# Mutating a minibinder against a Lacal_2735 family protein

The target was a Lacal_2735 family protein: MTNRQFFDRVVQLRRFQKEYFATRSRESLQQAKALEKEIDDEIARVQKILASREQQQPPNLFNQ

The starting binder was: MSEEEIEELDELEEKLIEKGFEIAEKFADLPGKAGELVLAALAKAAQAMLMFAAGVLSGKYSFKEIKEALEEAMKVLEELEKKLSQ

The two are predicted to dock like this:
Amino acid sequence: MTNRQFFDRVVQLRRFQKEYFATRSRESLQQAKALEKEIDDEIARVQKILASREQQQPPNLFNQ
Amino acid sequence: MSEEEIEELDELEEKLIEKGFEIAEKFADLPGKAGELVLAALAKAAQAMLMFAAGVLSGKYSFKEIKEALEEAMKVLEELEKKLSQ
């Protein structure tokens, strides 16, 4: 997923929130929850990658 | 949260979204660590927006918590843009 695609999906979540507040439809709520999960999964993946890269960088070789 | 508090957060979120698209567009094709820093900053903005969503939908987060998250995400995007523009 590209950075633009990721952020576009976050903005789509915003749209479904507004639709839910306006209509209270279960479909809008379910769509918002599905996007939230997808976005949460992507955020978790990014955070795991960043944590791995920080740990893989040698900290001045002191810990080696 | 009050209607006035939600309107304030909505304005902050609109500014954050505008900045997020600016960053994503300006730095769309950066390779390696620079591209990952852009993604991390956008993910932080996304987290703040998810907190806002949860606050409105279920009351999980207070106005102060959401406002601080949105403002912090904006700071992260602004600092990243400054660093990558040098």
């Amino acid at each position: 997923m590209t950075n633009r695609q990721f952020f576009d999906r976050v903005v789509q979540l915003r749209r479904f929130q507004k639709e839910y507040f306006a209509t209270r439809s279960r479909e809008s709520l379910q769509q918002a929850k599905a996007l939230e999960k997808e976005i949460d999964d992507e955020i978790a993946r990014v955070q795991k990658i960043l944590a791995s890269r920080e740990q893989q960088q040698p900290p001045n070789l002191f810990n080696q | 949260m009050s209607e006035e508090e939600i309107e304030e957060l909505d304005e902050l979120e609109e500014k954050l979204i505008e900045k997020g698209f600016e960053i994503a567009e300006k730095f769309a094709d950066l390779p390696g660590k620079a591209g990952e820093l852009v993604l991390a900053a956008l993910a932080k903005a996304a987290q703040a927006m998810l907190m806002f969503a949860a606050g409105v939908l279920s009351g999980k987060y207070s106005f102060k918590e959401i406002k601080e998250a949105l403002e912090e995400a904006m700071k992260v995007l602004e600092e990243l843009e400054k660093k990558l523009s040098q």

All structures and binding outcomes here are computer predictions, not measurements.

Trial 1. E13N and L57I were made together in the starting binder, the first baseline. In helix 1, E13 formed a salt bridge with target R14, while L57 in helix 2 lay against target Y20 and F21. The pair was predicted to diminish binding and was dropped. No reliable bound structure emerged. Losing the salt bridge may have mattered, but either mutation could have been responsible.

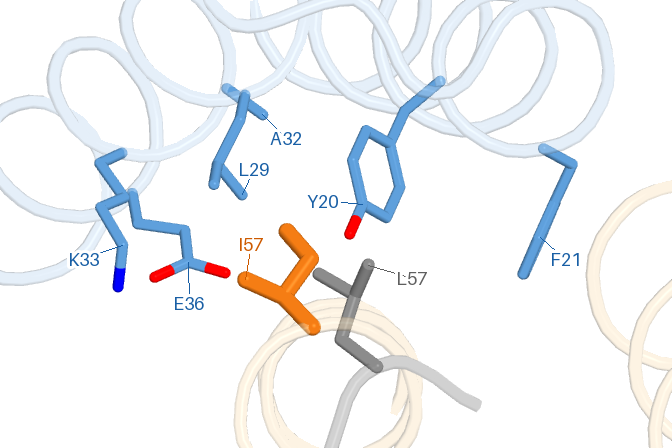
L57I, with the old side chain in gray, the new one in orange, and target residues including Y20 and F21 in blue. Here and below, any dashes link polar atoms that lie close in one sampled model; the text follows the consensus of the predictions, so the two can differ.

Trial 2. L39A shortened a helix 2 leucine that touched target N3 and V46. Computed binding went up, making this the baseline. A39 still met V46 and binder V38 now reached N3, although binder L57 lost target Y20. Removing the leucine may have let the helix settle more comfortably.

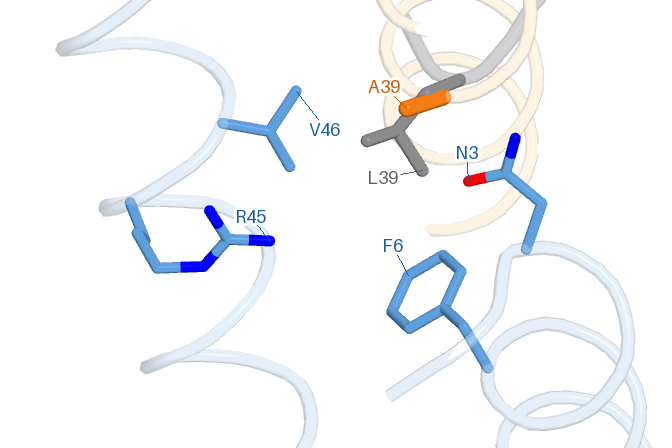
L39A beside target N3, F6, R45 and V46.

Trial 3. E13K reversed the charge of a glutamate that now paired with both R14 and K18 on the target. The variant was predicted to bind far worse and was discarded. It could not be placed on the target with confidence; the lysine probably turned attraction into repulsion.

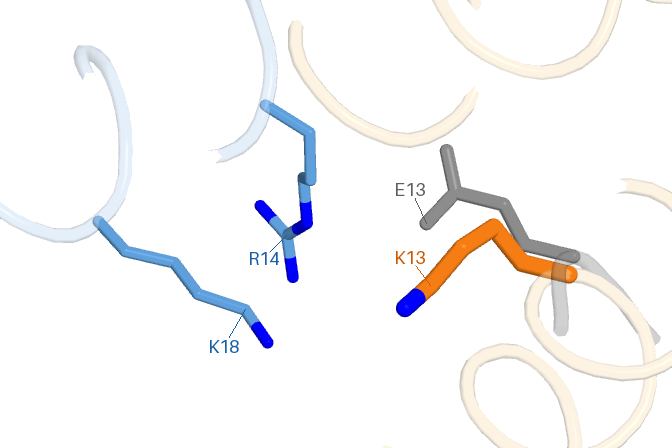
E13K with target R14 and K18.

Trial 4. E25Y replaced a helix 1 glutamate that made a salt bridge with target R4. Computed binding hardly moved, so the baseline stayed. The tyrosine still rested against R4, perhaps making up for the lost charge pair.

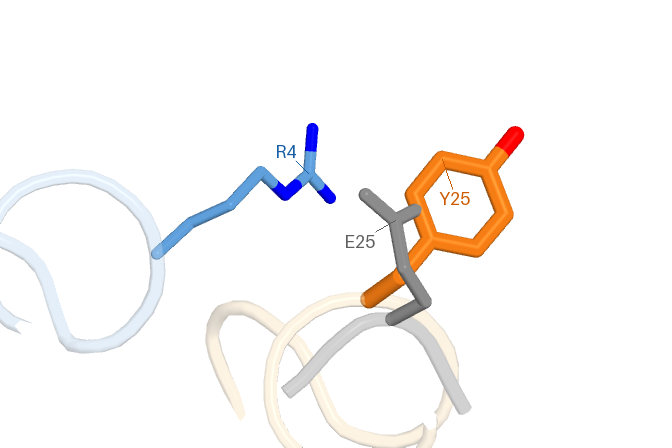
E25Y next to target R4.

Trial 5. F21Q removed a helix 1 ring that contacted target F7, D8 and V11, while A28G changed a loop residue with no consistent target partner. The predicted effect was positive, and both joined the baseline. Q21 kept only F7, the G28 backbone hydrogen-bonded to target N3, and binder E25 lost its salt bridge to target R4. Glycine's flexibility may have helped the loop approach N3, but neither mutation was tested alone.

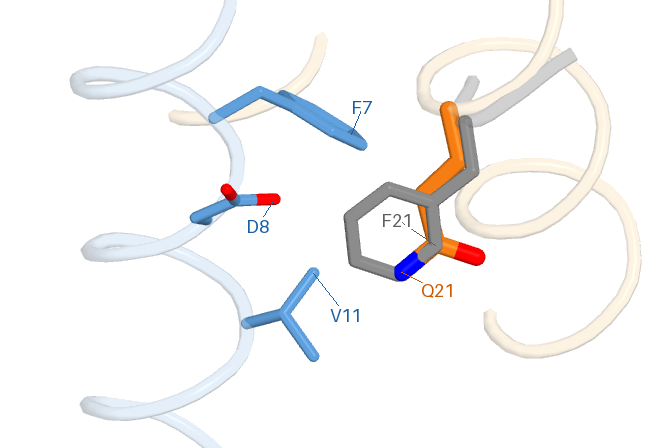
F21Q near target F7, D8 and V11.

Trial 6. D29R flipped the charge of a loop aspartate paired with target R4. Predicted binding was essentially unchanged, and D29 stayed. The arginine found no lasting contact, suggesting that this salt bridge contributed little.

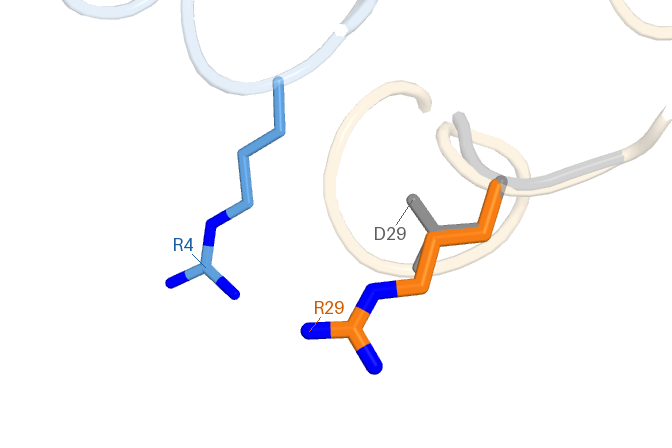
D29R alongside target R4.

Trial 7. G35S and E36M altered neighbors in helix 2, where the G35 backbone hydrogen-bonded to target N3 and E36 formed a salt bridge with target R53. The pair was expected neither to help nor to hurt, and was not kept. S35 preserved the backbone bond, while M36 leaned on target I49, possibly trading charge attraction for hydrophobic contact.

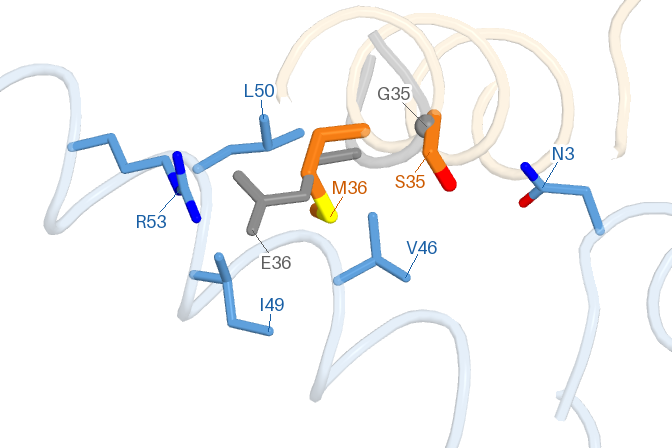
G35S and E36M among target residues including N3, I49 and R53.

Trial 8. A39N put a polar amide where alanine touched target V46. Computed binding went down sharply, so A39 remained. In a shifted binding position, N39 met target N3 through a backbone hydrogen bond. Binder G28 and G35 lost their own bonds to N3, and binder E36 lost its salt bridge to target R53. The amide was probably a poor match for the nonpolar surface around V46.

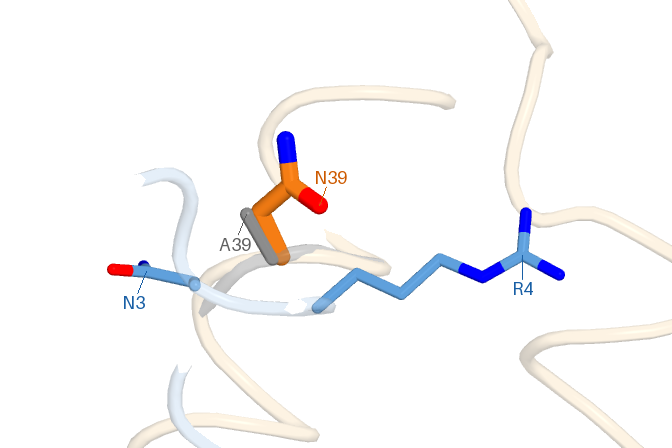
A39N near target N3 and R4, with the old binder overlaid on the new pose.

Trial 9. A39F swapped the same alanine, beside target V46, for an aromatic ring. The predicted effect was neutral, and the baseline held. F39 spread across target F6, E42, I43 and V46, so the site evidently had room for bulk. Size alone therefore cannot explain why alanine outperformed leucine.

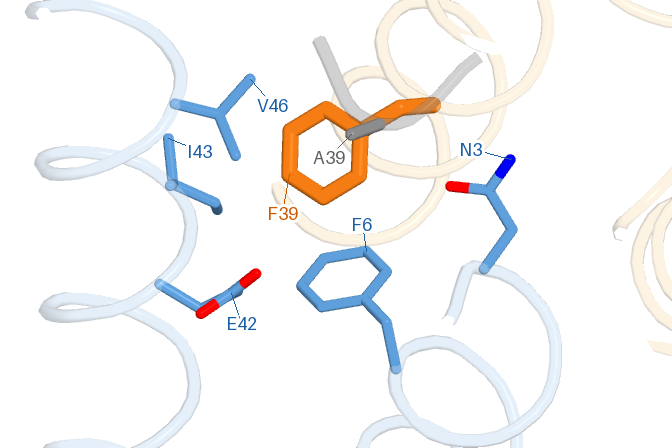
A39F with target N3, F6, E42, I43 and V46.

Trial 10. L50Q changed a helix 2 leucine that sat against target L13. It was predicted to boost binding and was carried forward. Q50 kept that contact and added a hydrogen bond to target Q17. Glutamine likely suited this mixed surface, offering a carbon stem for packing and an amide for bonding.

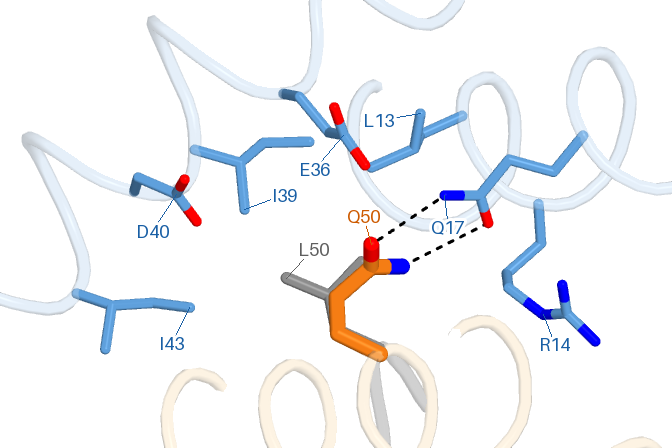
L50Q amid target residues including L13, Q17 and E36.

Trial 11. V38L lengthened a helix 2 side chain in contact with target N3. Computed binding stayed about level, and valine was retained. Leucine touched the same residue, apparently gaining nothing from its extra reach.

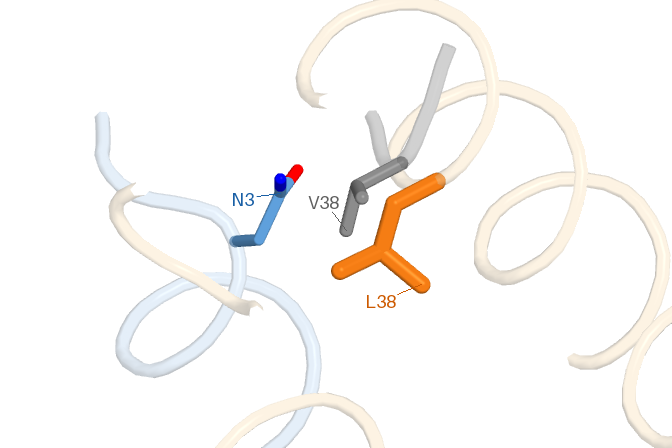
V38L beside target N3.

Trial 12. E13Y placed an uncharged ring where glutamate bridged target R14 and K18. The mutation was expected to hurt badly and was rejected. Y13 lay along R14 and hydrogen-bonded to target Q17, while binder D10 and E14 formed different salt bridges. Binder A46 lost target V10, and binder M49 lost R14. The new contacts seemingly could not replace a well-positioned negative charge.

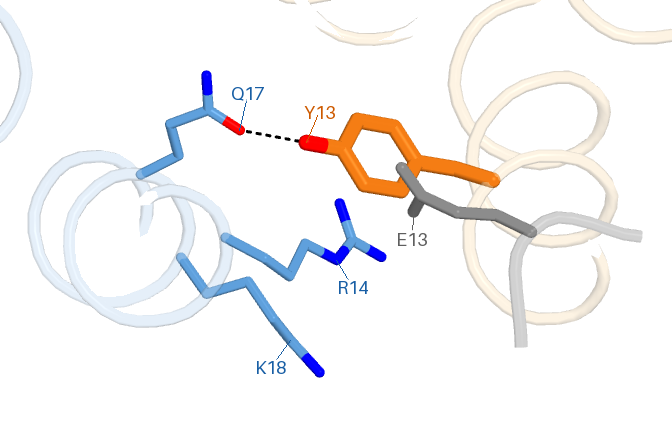
E13Y with target R14, Q17 and K18.

Trial 13. D10L removed a helix 1 salt bridge to target K18, and F52N replaced a helix 2 ring that only grazed target R14. The predicted effect was strongly negative, so neither was kept. L10 merely brushed R14 and K18, and N52 scarcely reached R14. The lost charge pair is a plausible cause, though F52 may also have supported the binder's fold.

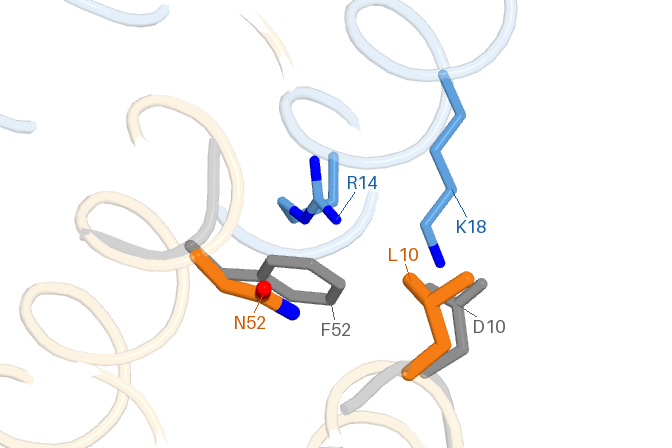
D10L and F52N near target R14 and K18.

Trial 14. G20A and Q21K changed adjacent helix 1 positions, where G20 skimmed target F7 and Q21 rested on it. The variant was predicted to bind about as well as the baseline, which stood. Both new residues touched F7, and K21 also reached target V11. Binder I17 switched from V11 to F7, so packing may simply have been redistributed.

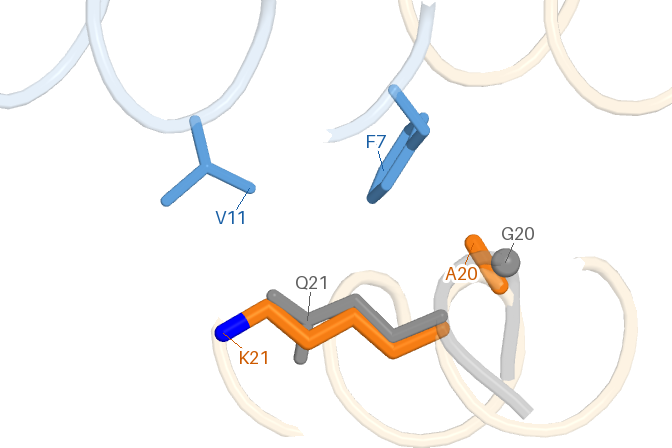
G20A and Q21K beside target F7 and V11.

Trial 15. A43I enlarged a helix 2 alanine that made only faint contact with target F6 and I43. This variant was predicted to bind better and became the baseline. The new isoleucine nestled against target F6, I43 and V46, probably filling a hydrophobic gap. Binder E36 also gained target L50, while binder A39 and Q47 gave up their contacts with target V46 and I43, respectively.

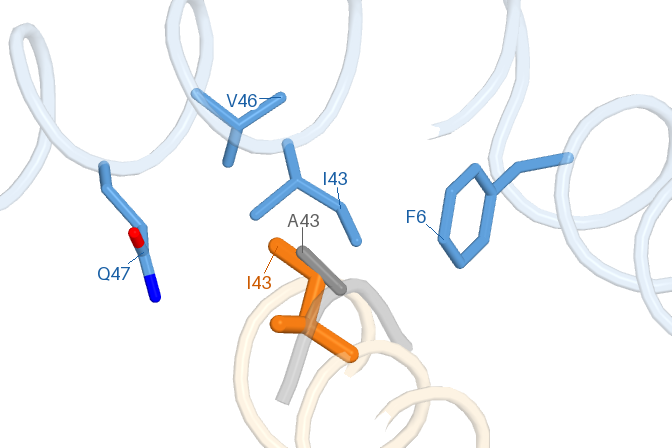
Binder A43I with target F6, I43, V46 and Q47.

Trial 16. A24R introduced a long, positive side chain where a helix 1 alanine touched target R4. Computed binding went down, and A24 was retained. The new arginine formed a salt bridge with target D8 but sat close to the positive R4. Binder I17 lost target V11, and binder G28 lost its bond to target N3. Repulsion and crowding may have outweighed the new charge pair.

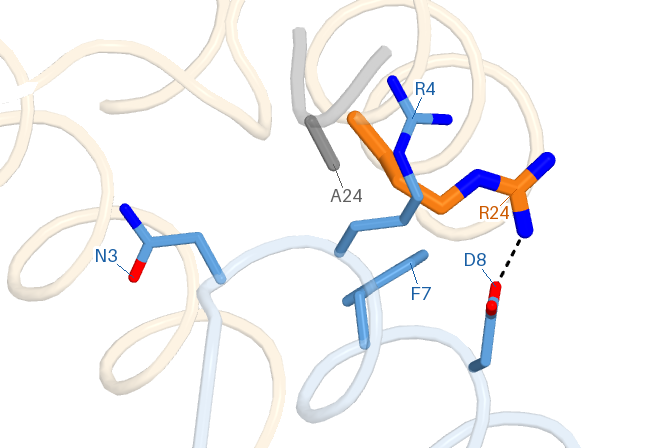
Binder A24R near target N3, R4, F7 and D8.

The best design came from trial 15, carried F21Q, A28G, L39A, A43I and L50Q, and was predicted to bind far better than the start: MSEEEIEELDELEEKLIEKGQEIAEKFGDLPGKAGELVAAALIKAAQAMQMFAAGVLSGKYSFKEIKEALEEAMKVLEELEKKLSQ

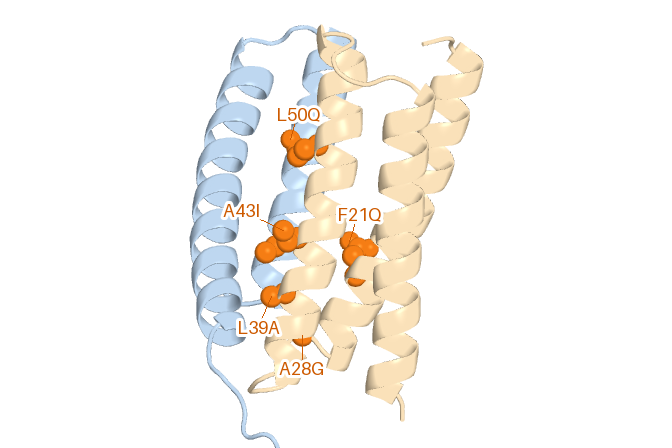
The final complex, with the target in pale blue, the binder in pale orange, and side chains that differ from the start as orange spheres.

Against this target, the predictions favored a hydrophobic center with polar partners around it. Binder L42, I43, A46 and M49 covered target F6, F7, V10, I43 and V46, with isoleucine preferred over alanine at binder position 43. Binder I17 extended the packing to target V11, as V56 and L57 did to target F21. At position 50, glutamine, able to bond with target Q17, was favored over leucine.

The clearest charge preference was for glutamate at binder position 13, facing target R14 and K18, probably supported by aspartate at position 10. Salt bridges to target R4 from positions 25 and 29 each looked dispensable. Backbone hydrogen bonds from binder G28 and G35 held target N3, and G28 was favored in combination with Q21.

The predictions argued against lysine or tyrosine at binder position 13, arginine at position 24 beside target R4, and combining leucine at 10 with asparagine at 52. At position 39, they favored alanine or phenylalanine and strongly disfavored polar asparagine.